# Mutating a nanobody against a PAS domain-containing protein

The starting design is a 113-residue nanobody with no well-defined position on its target, a PAS domain-containing protein from Hyphomicrobiales. All structures and binding outcomes here are predictions from modeled interfaces, not measurements.

Target: MTPFALPEKLDRDLVPVQSYWDGLRRAGNEMPFWDDVKQPVLEELGTGALLIDVFAQPERFRFNFLSRALNQGAASTLKGRFADEGALPHPFEYLRAQASAAVEARKPTYYRHEGDGGYARLLLPMWGDGRISMLLGAISSV

Starting nanobody: QVQLVESGGGLVQPGRSLRLSCAASGYDVSVLIIAWYRQAPGKQRELVASILLAGRTKYADSVKGRFTISRDNGKNTVYLQMNSLKPEDTAVYYCNVRQFDYWGQGTQVTVSS

Folding the sequences together gives this model.
């Protein structure tokens, strides 16, 4: 029992993002380098996508990129902000906890928000400069 | 790793049809963003058609209404149906996986009397 564990069957709309992340891995590596991500591709994967910068000592998370599907309403002010600077709007509930779990576990993480306005979110760790320095995220309505 | 093999090119008369195939291996085609490009002699390679993951398609203005891109997940193949062919459609046609910037070897289409 681990918080943010992947489900047995991943949401259909999230599979292409996980496949992209996995396909960018070089042989023998557990995760891709963030330098291999092509931002224009993120707009074409069929769901909302984002990139999050990961800082260490202290651990902090900063919104780097949000696809057009996510960069709307209250979320339009998030680029360049840290996730610990105030309450995060929908659909970023528990984002910091999930992000921290991805860094600690060094593997993909999943969060499902139940109810009306429900969504599912992947956060996928990526390597850079000798550490996990970025997360690829995807959000799909449920 | 992904591999792409194009087929179905040939010599045809104007007004006829051809169907090109882009057979993928290494990944399920259902998770790939596939595009067809073409390059005529002395010209730059140009986008012809693409099929996105949700099934949405895009076409160059010069082929809209004549060409149709489609995906068959059971055969792991993307097709380009080319109807009402014109001499201007003469080119080497390439399929491309946008996620990994991988290109097939190309297939020649020649439309001539």
């Amino acid at each position: 029992m681990t918080p943010f564990a992947l489900p047995e069957k991943l949401d259909r709309d999230l599979v292409p993002v996980q496949s992209y992340w996995d396909g960018l891995r070089r042989a023998g590596n557990e995760m891709p380098f963030w330098d291999d991500v092509k931002q224009p591709v993120l707009e074409e994967l069929g769901t909302g996508a984002l990139l999050i910068d990961v800082f260490a000592q202290p651990e902090r998370f900063r919104f780097n990129f949000l696809s057009r599907a996510l960069n709307q309403g209250a979320a339009s002010t998030l680029k360049g902000r840290f996730a610990d600077e105030g309450a995060l709007p929908h659909p970023f509930e528990y984002l910091r906890a999930q992000a921290s779990a991805a860094v600690e576990a060094r593997k993909p993480t999943y969060y499902r928000h139940e109810g009306d306005g429900g969504y599912a979110r992947l956060l996928l760790p990526m390597w850079g400069d000798g550490r996990i320095s970025m997360l690829l995220g995807a959000i799909s309505s449920v | 790793q992904v591999q792409l093999v194009e087929s179905g090119g040939g010599l045809v008369q104007p007004g006829r049809s051809l169907r090109l195939s882009c057979a993928a291996s290494g990944y399920d085609v259902s998770v790939l963003i596939i595009a067809w490009y073409r390059q005529a002699p002395g010209k730059q390679r140009e986008l012809v058609a693409s099929i996105l993951l949700a099934g949405r398609t895009k076409y160059a203005d010069s082929v809209k209404g004549r060409f149709t891109i489609s995906r068959d997940n059971g055969k792991n193949t993307v097709y380009l149906q080319m109807n009402s062919l014109k001499p201007e459609d003469t080119a080497v046609y390439y399929c491309n996986v946008r996620q990994f910037d991988y290109w097939g070897q190309g297939t020649q289409v020649t439309v001539s009397s």

Numbering runs sequentially along each chain, without an antibody scheme. Each variant is built on and compared with the current lead, the best design so far.

## Q to V at position 99

The nanobody's Q99, in the CDR3 loop, has no reliable contacts. Does a nonpolar valine help?

Result: Predicted binding is weaker, so the starting design stays. The placement remains too uncertain to suggest why.

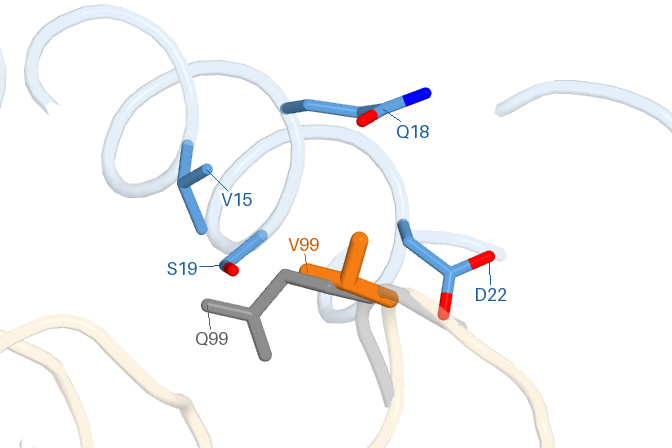
Q to V at position 99 (old side chain gray, new orange), with the old binder overlaid on the new pose near target V15, Q18, S19 and D22 (blue). The close-ups each come from a single predicted structure, whose polar contacts are dashed; the text counts only contacts that most of the models share.

## F to I at position 100

Neighboring F100 also lacks a clear partner. What if isoleucine replaces its ring?

Result: The mutation is predicted to impair binding and is dropped. Again, no dependable pose emerges.

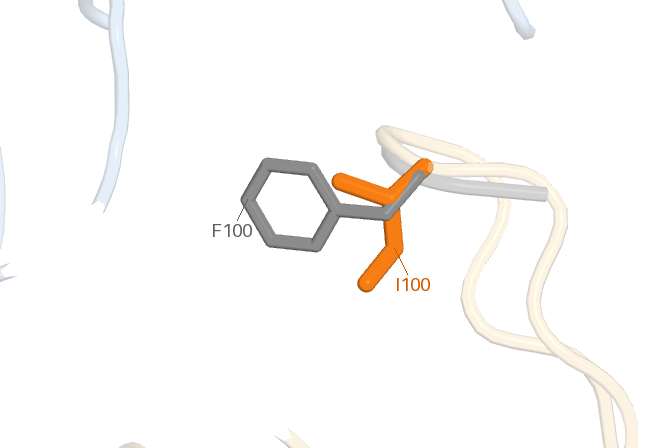
F to I at position 100, with the old binder overlaid on the new pose and no target residue nearby.

## A to K at position 54

In CDR2, A54 has no established contacts either. How does a long, positively charged lysine fare?

Result: Predicted binding is far stronger, and this variant becomes the current lead. The nanobody now settles into place, with K54 forming a salt bridge to target D13, resting against target G46 and hydrogen-bonding to its backbone. The charge pair probably anchors the loop.

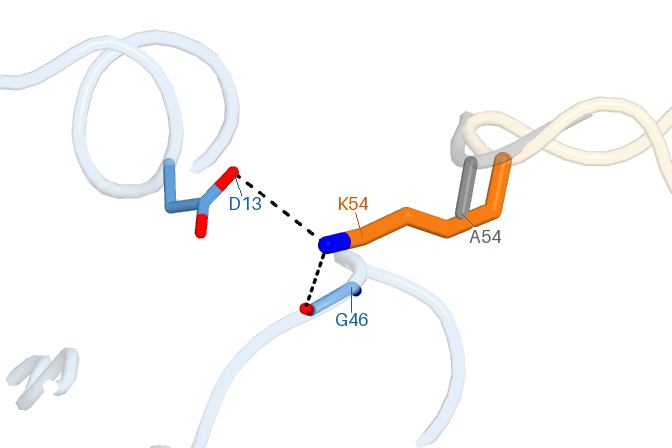
A to K at position 54, with target D13 and G46.

## R to Y at position 98

R98 in CDR3 lies against target E44 in a salt bridge. What happens with an uncharged tyrosine?

Result: Predicted affinity is higher, and the mutation is kept. Y98 contacts target V41 as well as E44, suggesting that covering the nonpolar valine outweighs the lost charge pair.

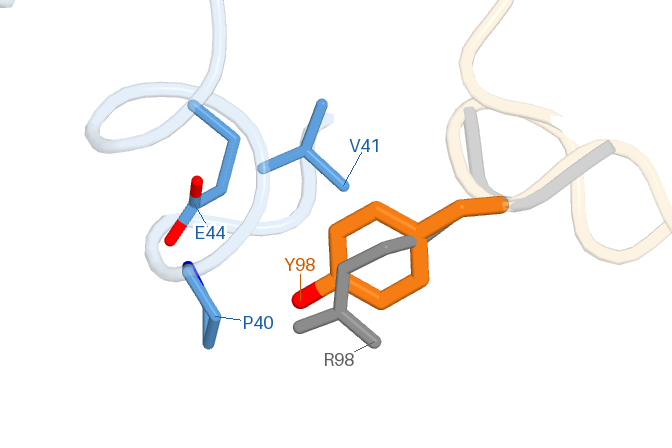
R to Y at position 98, with target P40, V41 and E44.

## Y to L at position 98

Y98 now spans target V41 and E44. Does leucine suit that surface?

Result: The variant is predicted to bind more weakly, so tyrosine stays. L98 meets only target V41, probably because it lacks the ring's reach.

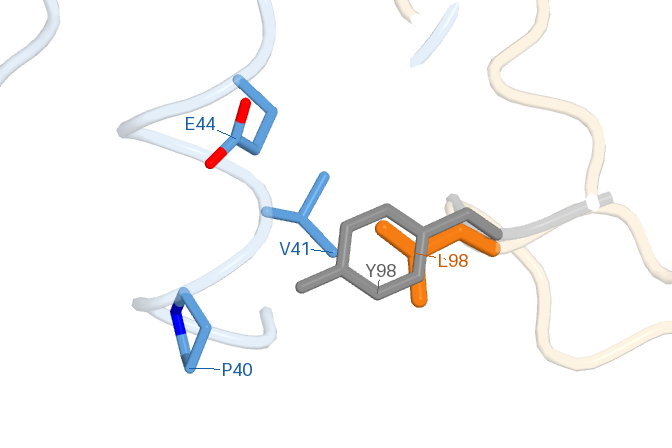
Y to L at position 98, with target P40, V41 and E44.

## F to Y at position 100 and D to E at position 101

In CDR3, F100 nestles against Y20, G23 and L24 of a target helix, while D101 grazes target K38. What do an added hydroxyl and a longer acid do?

Result: The pair brings a large predicted loss and is discarded. The pose becomes uncertain. A hydroxyl may fit that helix patch poorly, but neither mutation can be blamed individually.

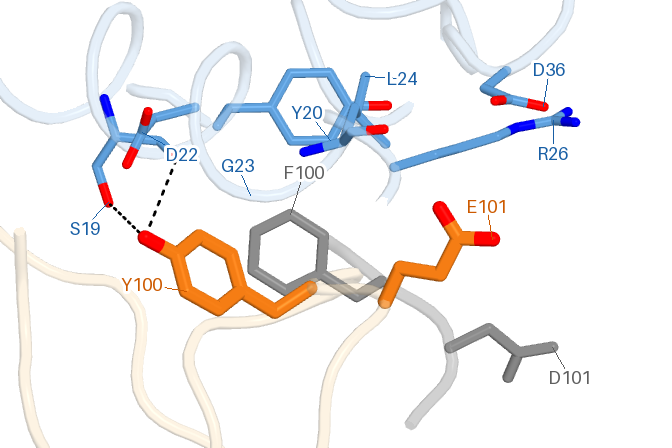
F to Y at position 100 and D to E at position 101, with target residues including Y20, G23 and L24.

## L to M at position 53

L53 in CDR2 touches target P16 and L45. How does a flexible methionine compare?

Result: Predicted affinity is much lower, and leucine stays. M53 keeps both partners, and nanobody D101 gains a salt bridge to target K38, so the contacts do not explain the loss.

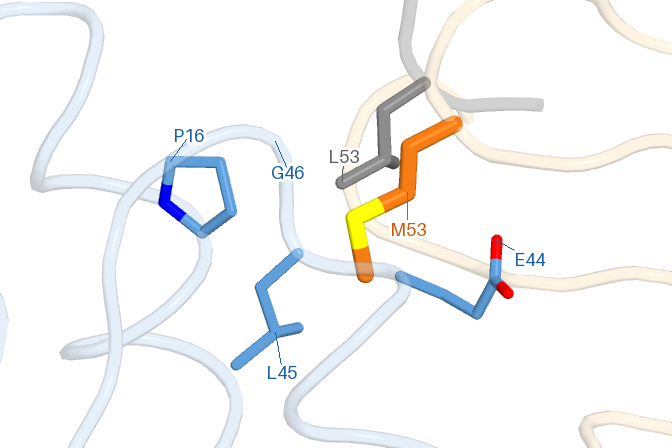
L to M at position 53, with target P16, E44, L45 and G46.

## F to I at position 100, on the current lead

F100 now has a defined seat on target Y20, G23 and L24. How does isoleucine fare in this setting?

Result: Predicted binding is far weaker, so phenylalanine remains. I100 touches the same residues. Elsewhere, nanobody Y27 gains a hydrogen bond to target D22 and D101 a salt bridge to target K38, while K54 loses its packing against target G46. A flat ring may fit better over glycine, which has no side chain.

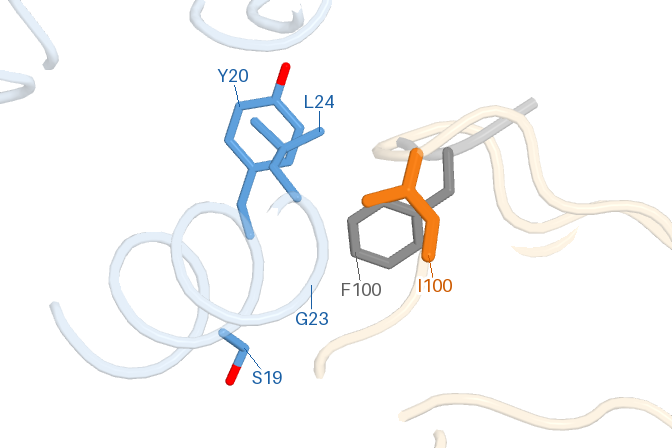
F to I at position 100, with target S19, Y20, G23 and L24.

## Y to S at position 98

Y98 covers target V41 and E44. Can a small serine, also bearing a hydroxyl, take over?

Result: The mutation is predicted to impair binding greatly and is dropped. S98 only brushes target K38 and V41, which suggests that tyrosine's bulk matters.

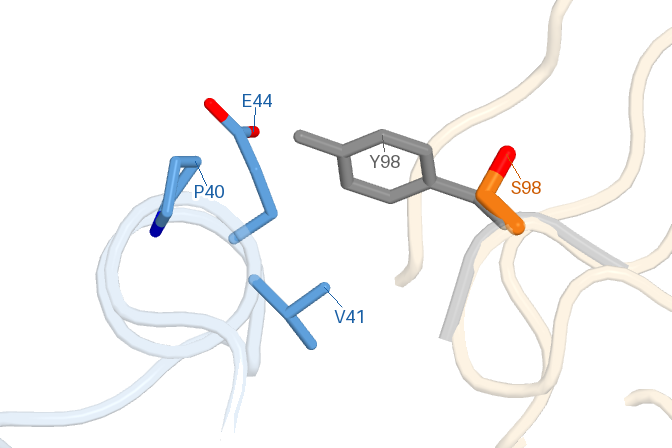
Y to S at position 98, with target P40, V41 and E44.

## L to H at position 53

L53 rests on nonpolar target P16 and L45. What does histidine's polar ring bring?

Result: A large predicted loss leaves the current lead unchanged. H53 retains both contacts and adds a hydrogen bond to the backbone of target L45, perhaps too little to repay burying a polar group.

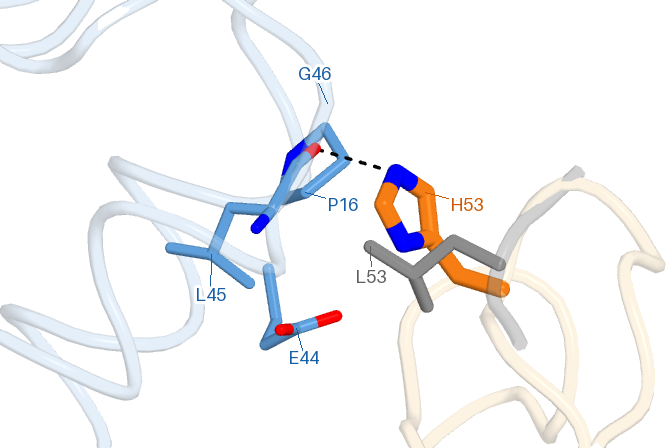
L to H at position 53, with target P16, E44, L45 and G46.

## Y to Q at position 27 and L to I at position 53

Y27 in CDR1 lies along target S19 and G23, hydrogen-bonding to the latter's backbone, while L53 meets target P16 and L45. How do glutamine and isoleucine do together?

Result: The variant is predicted to bind more tightly and becomes the current lead. Q27 hydrogen-bonds to the backbone of target S19, and I53 keeps leucine's partners. The new bond, the altered branching or both could be responsible.

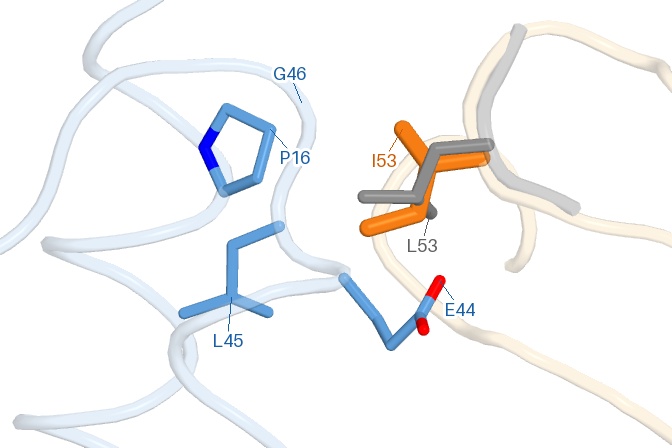
L to I at position 53, with target P16, E44, L45 and G46.

## V to I at position 31

V31 in CDR1 sits against V15, P16 and S19 on the target helix. What does one more carbon do?

Result: Predicted affinity is lower, so valine stays. I31 no longer touches target S19, and nanobody Q27 loses its hydrogen bond there. The extra bulk may nudge the loop away.

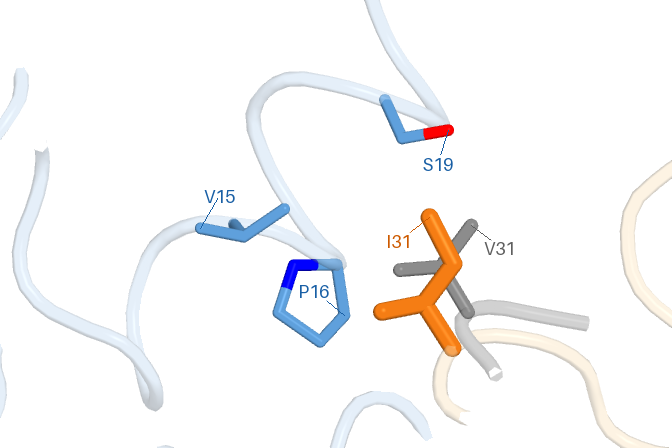
V to I at position 31, with target V15, P16 and S19.

## L to I at position 52

L52 in CDR2 only skims target E44. Does its branching matter?

Result: Predicted binding is essentially unchanged, and the current lead stands. I52 makes no consistent contact, while nanobody Q99 picks up target L45. Position 52 seems peripheral.

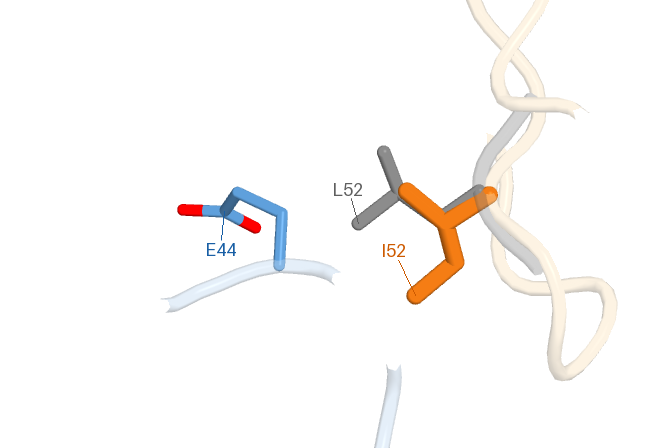
L to I at position 52, with target E44.

## Y to W at position 98 and D to Q at position 101

In the current lead, Y98 leans on target V41 and D101 lightly touches target K38. What about a larger ring and a neutral amide?

Result: Predicted binding is weaker, and neither mutation is kept. W98 reaches target P40, V41 and E44, while Q101 has no lasting partner. Either the added bulk or the lost negative charge might be the cause.

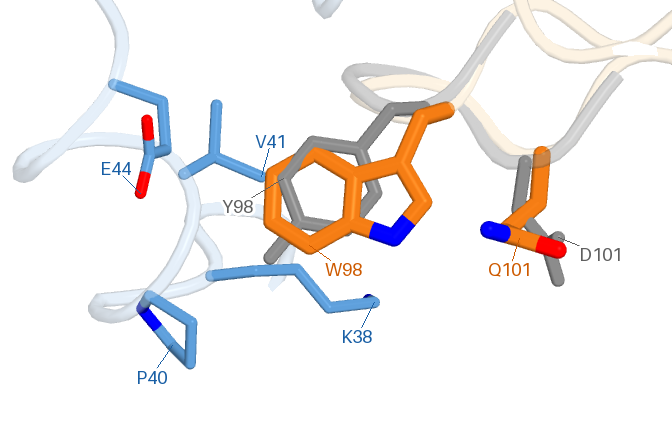
Y to W at position 98 and D to Q at position 101, with target K38, P40, V41 and E44.

## I to N at position 33

I33 in CDR1 presses against target E44. Does polar asparagine suit that neighbor?

Result: The variant is predicted to bind much more weakly and is set aside. N33 trades the packing for a hydrogen bond to the backbone of target E44, apparently a poor substitute for nonpolar contact.

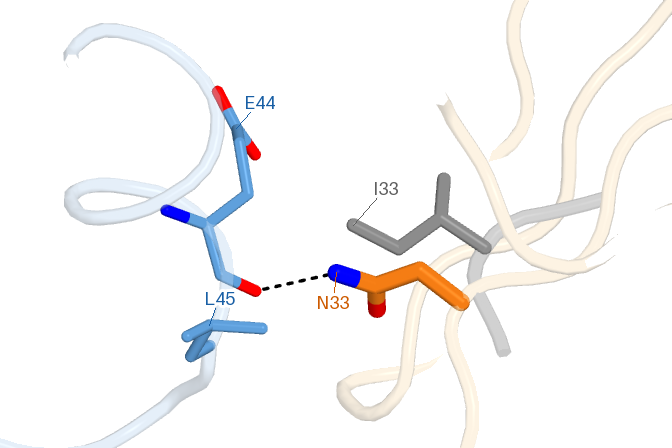
I to N at position 33, with target E44 and L45.

## K to T at position 54

K54 pairs with target D13 and lies against target G46. How does a short, neutral threonine compare?

Result: Predicted affinity is lower, so lysine remains. T54 holds no stable contact, consistent with this position needing reach and positive charge.

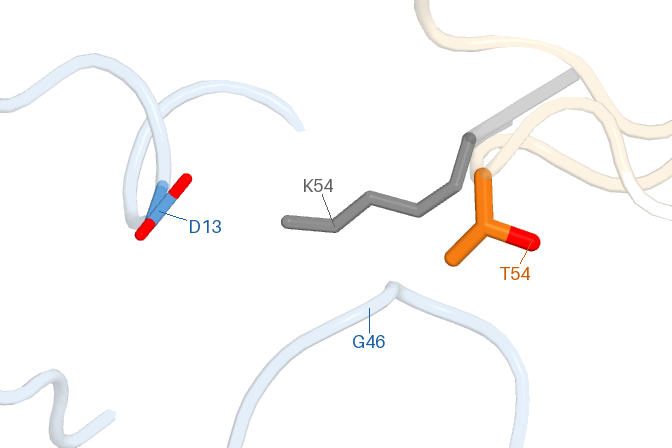
K to T at position 54, with target D13 and G46.

## F to L at position 100

F100 covers target Y20, G23 and L24. Can leucine fill the same space?

Result: The predicted loss is large, and phenylalanine stays. L100 has the same partners, so contacts alone give no explanation. As with isoleucine, the missing flat ring may matter.

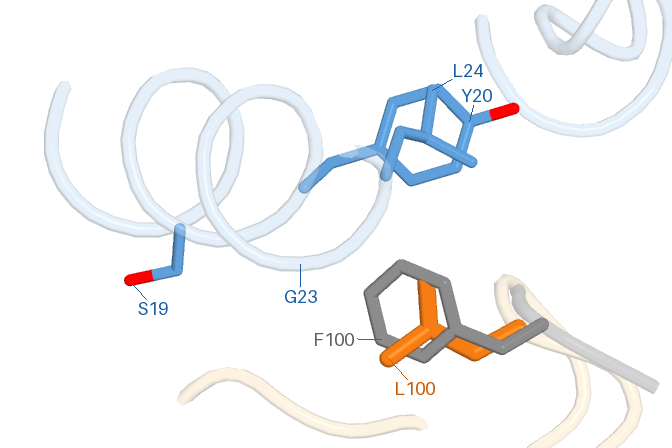
F to L at position 100, with target S19, Y20, G23 and L24.

## The final design

The best design carries Y to Q at position 27, L to I at position 53, A to K at position 54 and R to Y at position 98. Its interface is confidently modeled, and its predicted binding is far stronger than the starting design's.

Final nanobody: QVQLVESGGGLVQPGRSLRLSCAASGQDVSVLIIAWYRQAPGKQRELVASILIKGRTKYADSVKGRFTISRDNGKNTVYLQMNSLKPEDTAVYYCNVYQFDYWGQGTQVTVSS

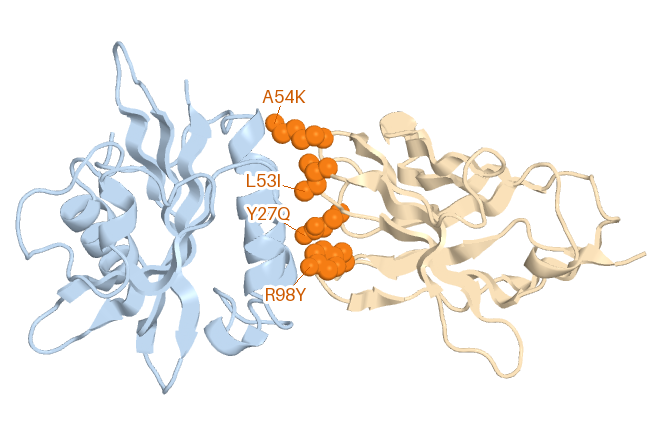
The final complex, with the target pale blue, the nanobody pale orange and the mutated side chains as orange spheres.

## What this target wants from a binder

The predictions favor a charged anchor beside closely fitted nonpolar contacts. In CDR2, that means lysine at 54 reaching target D13, and isoleucine or leucine at 53 against target P16 and L45.

In CDR3, they favor phenylalanine at 100 over target Y20, G23 and L24, and tyrosine at 98 on target V41. Between them, nanobody Q99 touches target Y20 and V41. In CDR1, they favor a compact valine at 31 on the target helix and isoleucine at 33 against target E44. Glutamine at 27 bonds to the backbone of target S19, though its predicted benefit is seen only together with isoleucine at 53.

They argue against aliphatic replacements at 100, smaller side chains at 98, short neutral ones at 54, extra bulk at 31 and methionine at 53. Polar replacements at 33 and 53 are also best avoided: each adds a backbone hydrogen bond, yet brings a large predicted loss.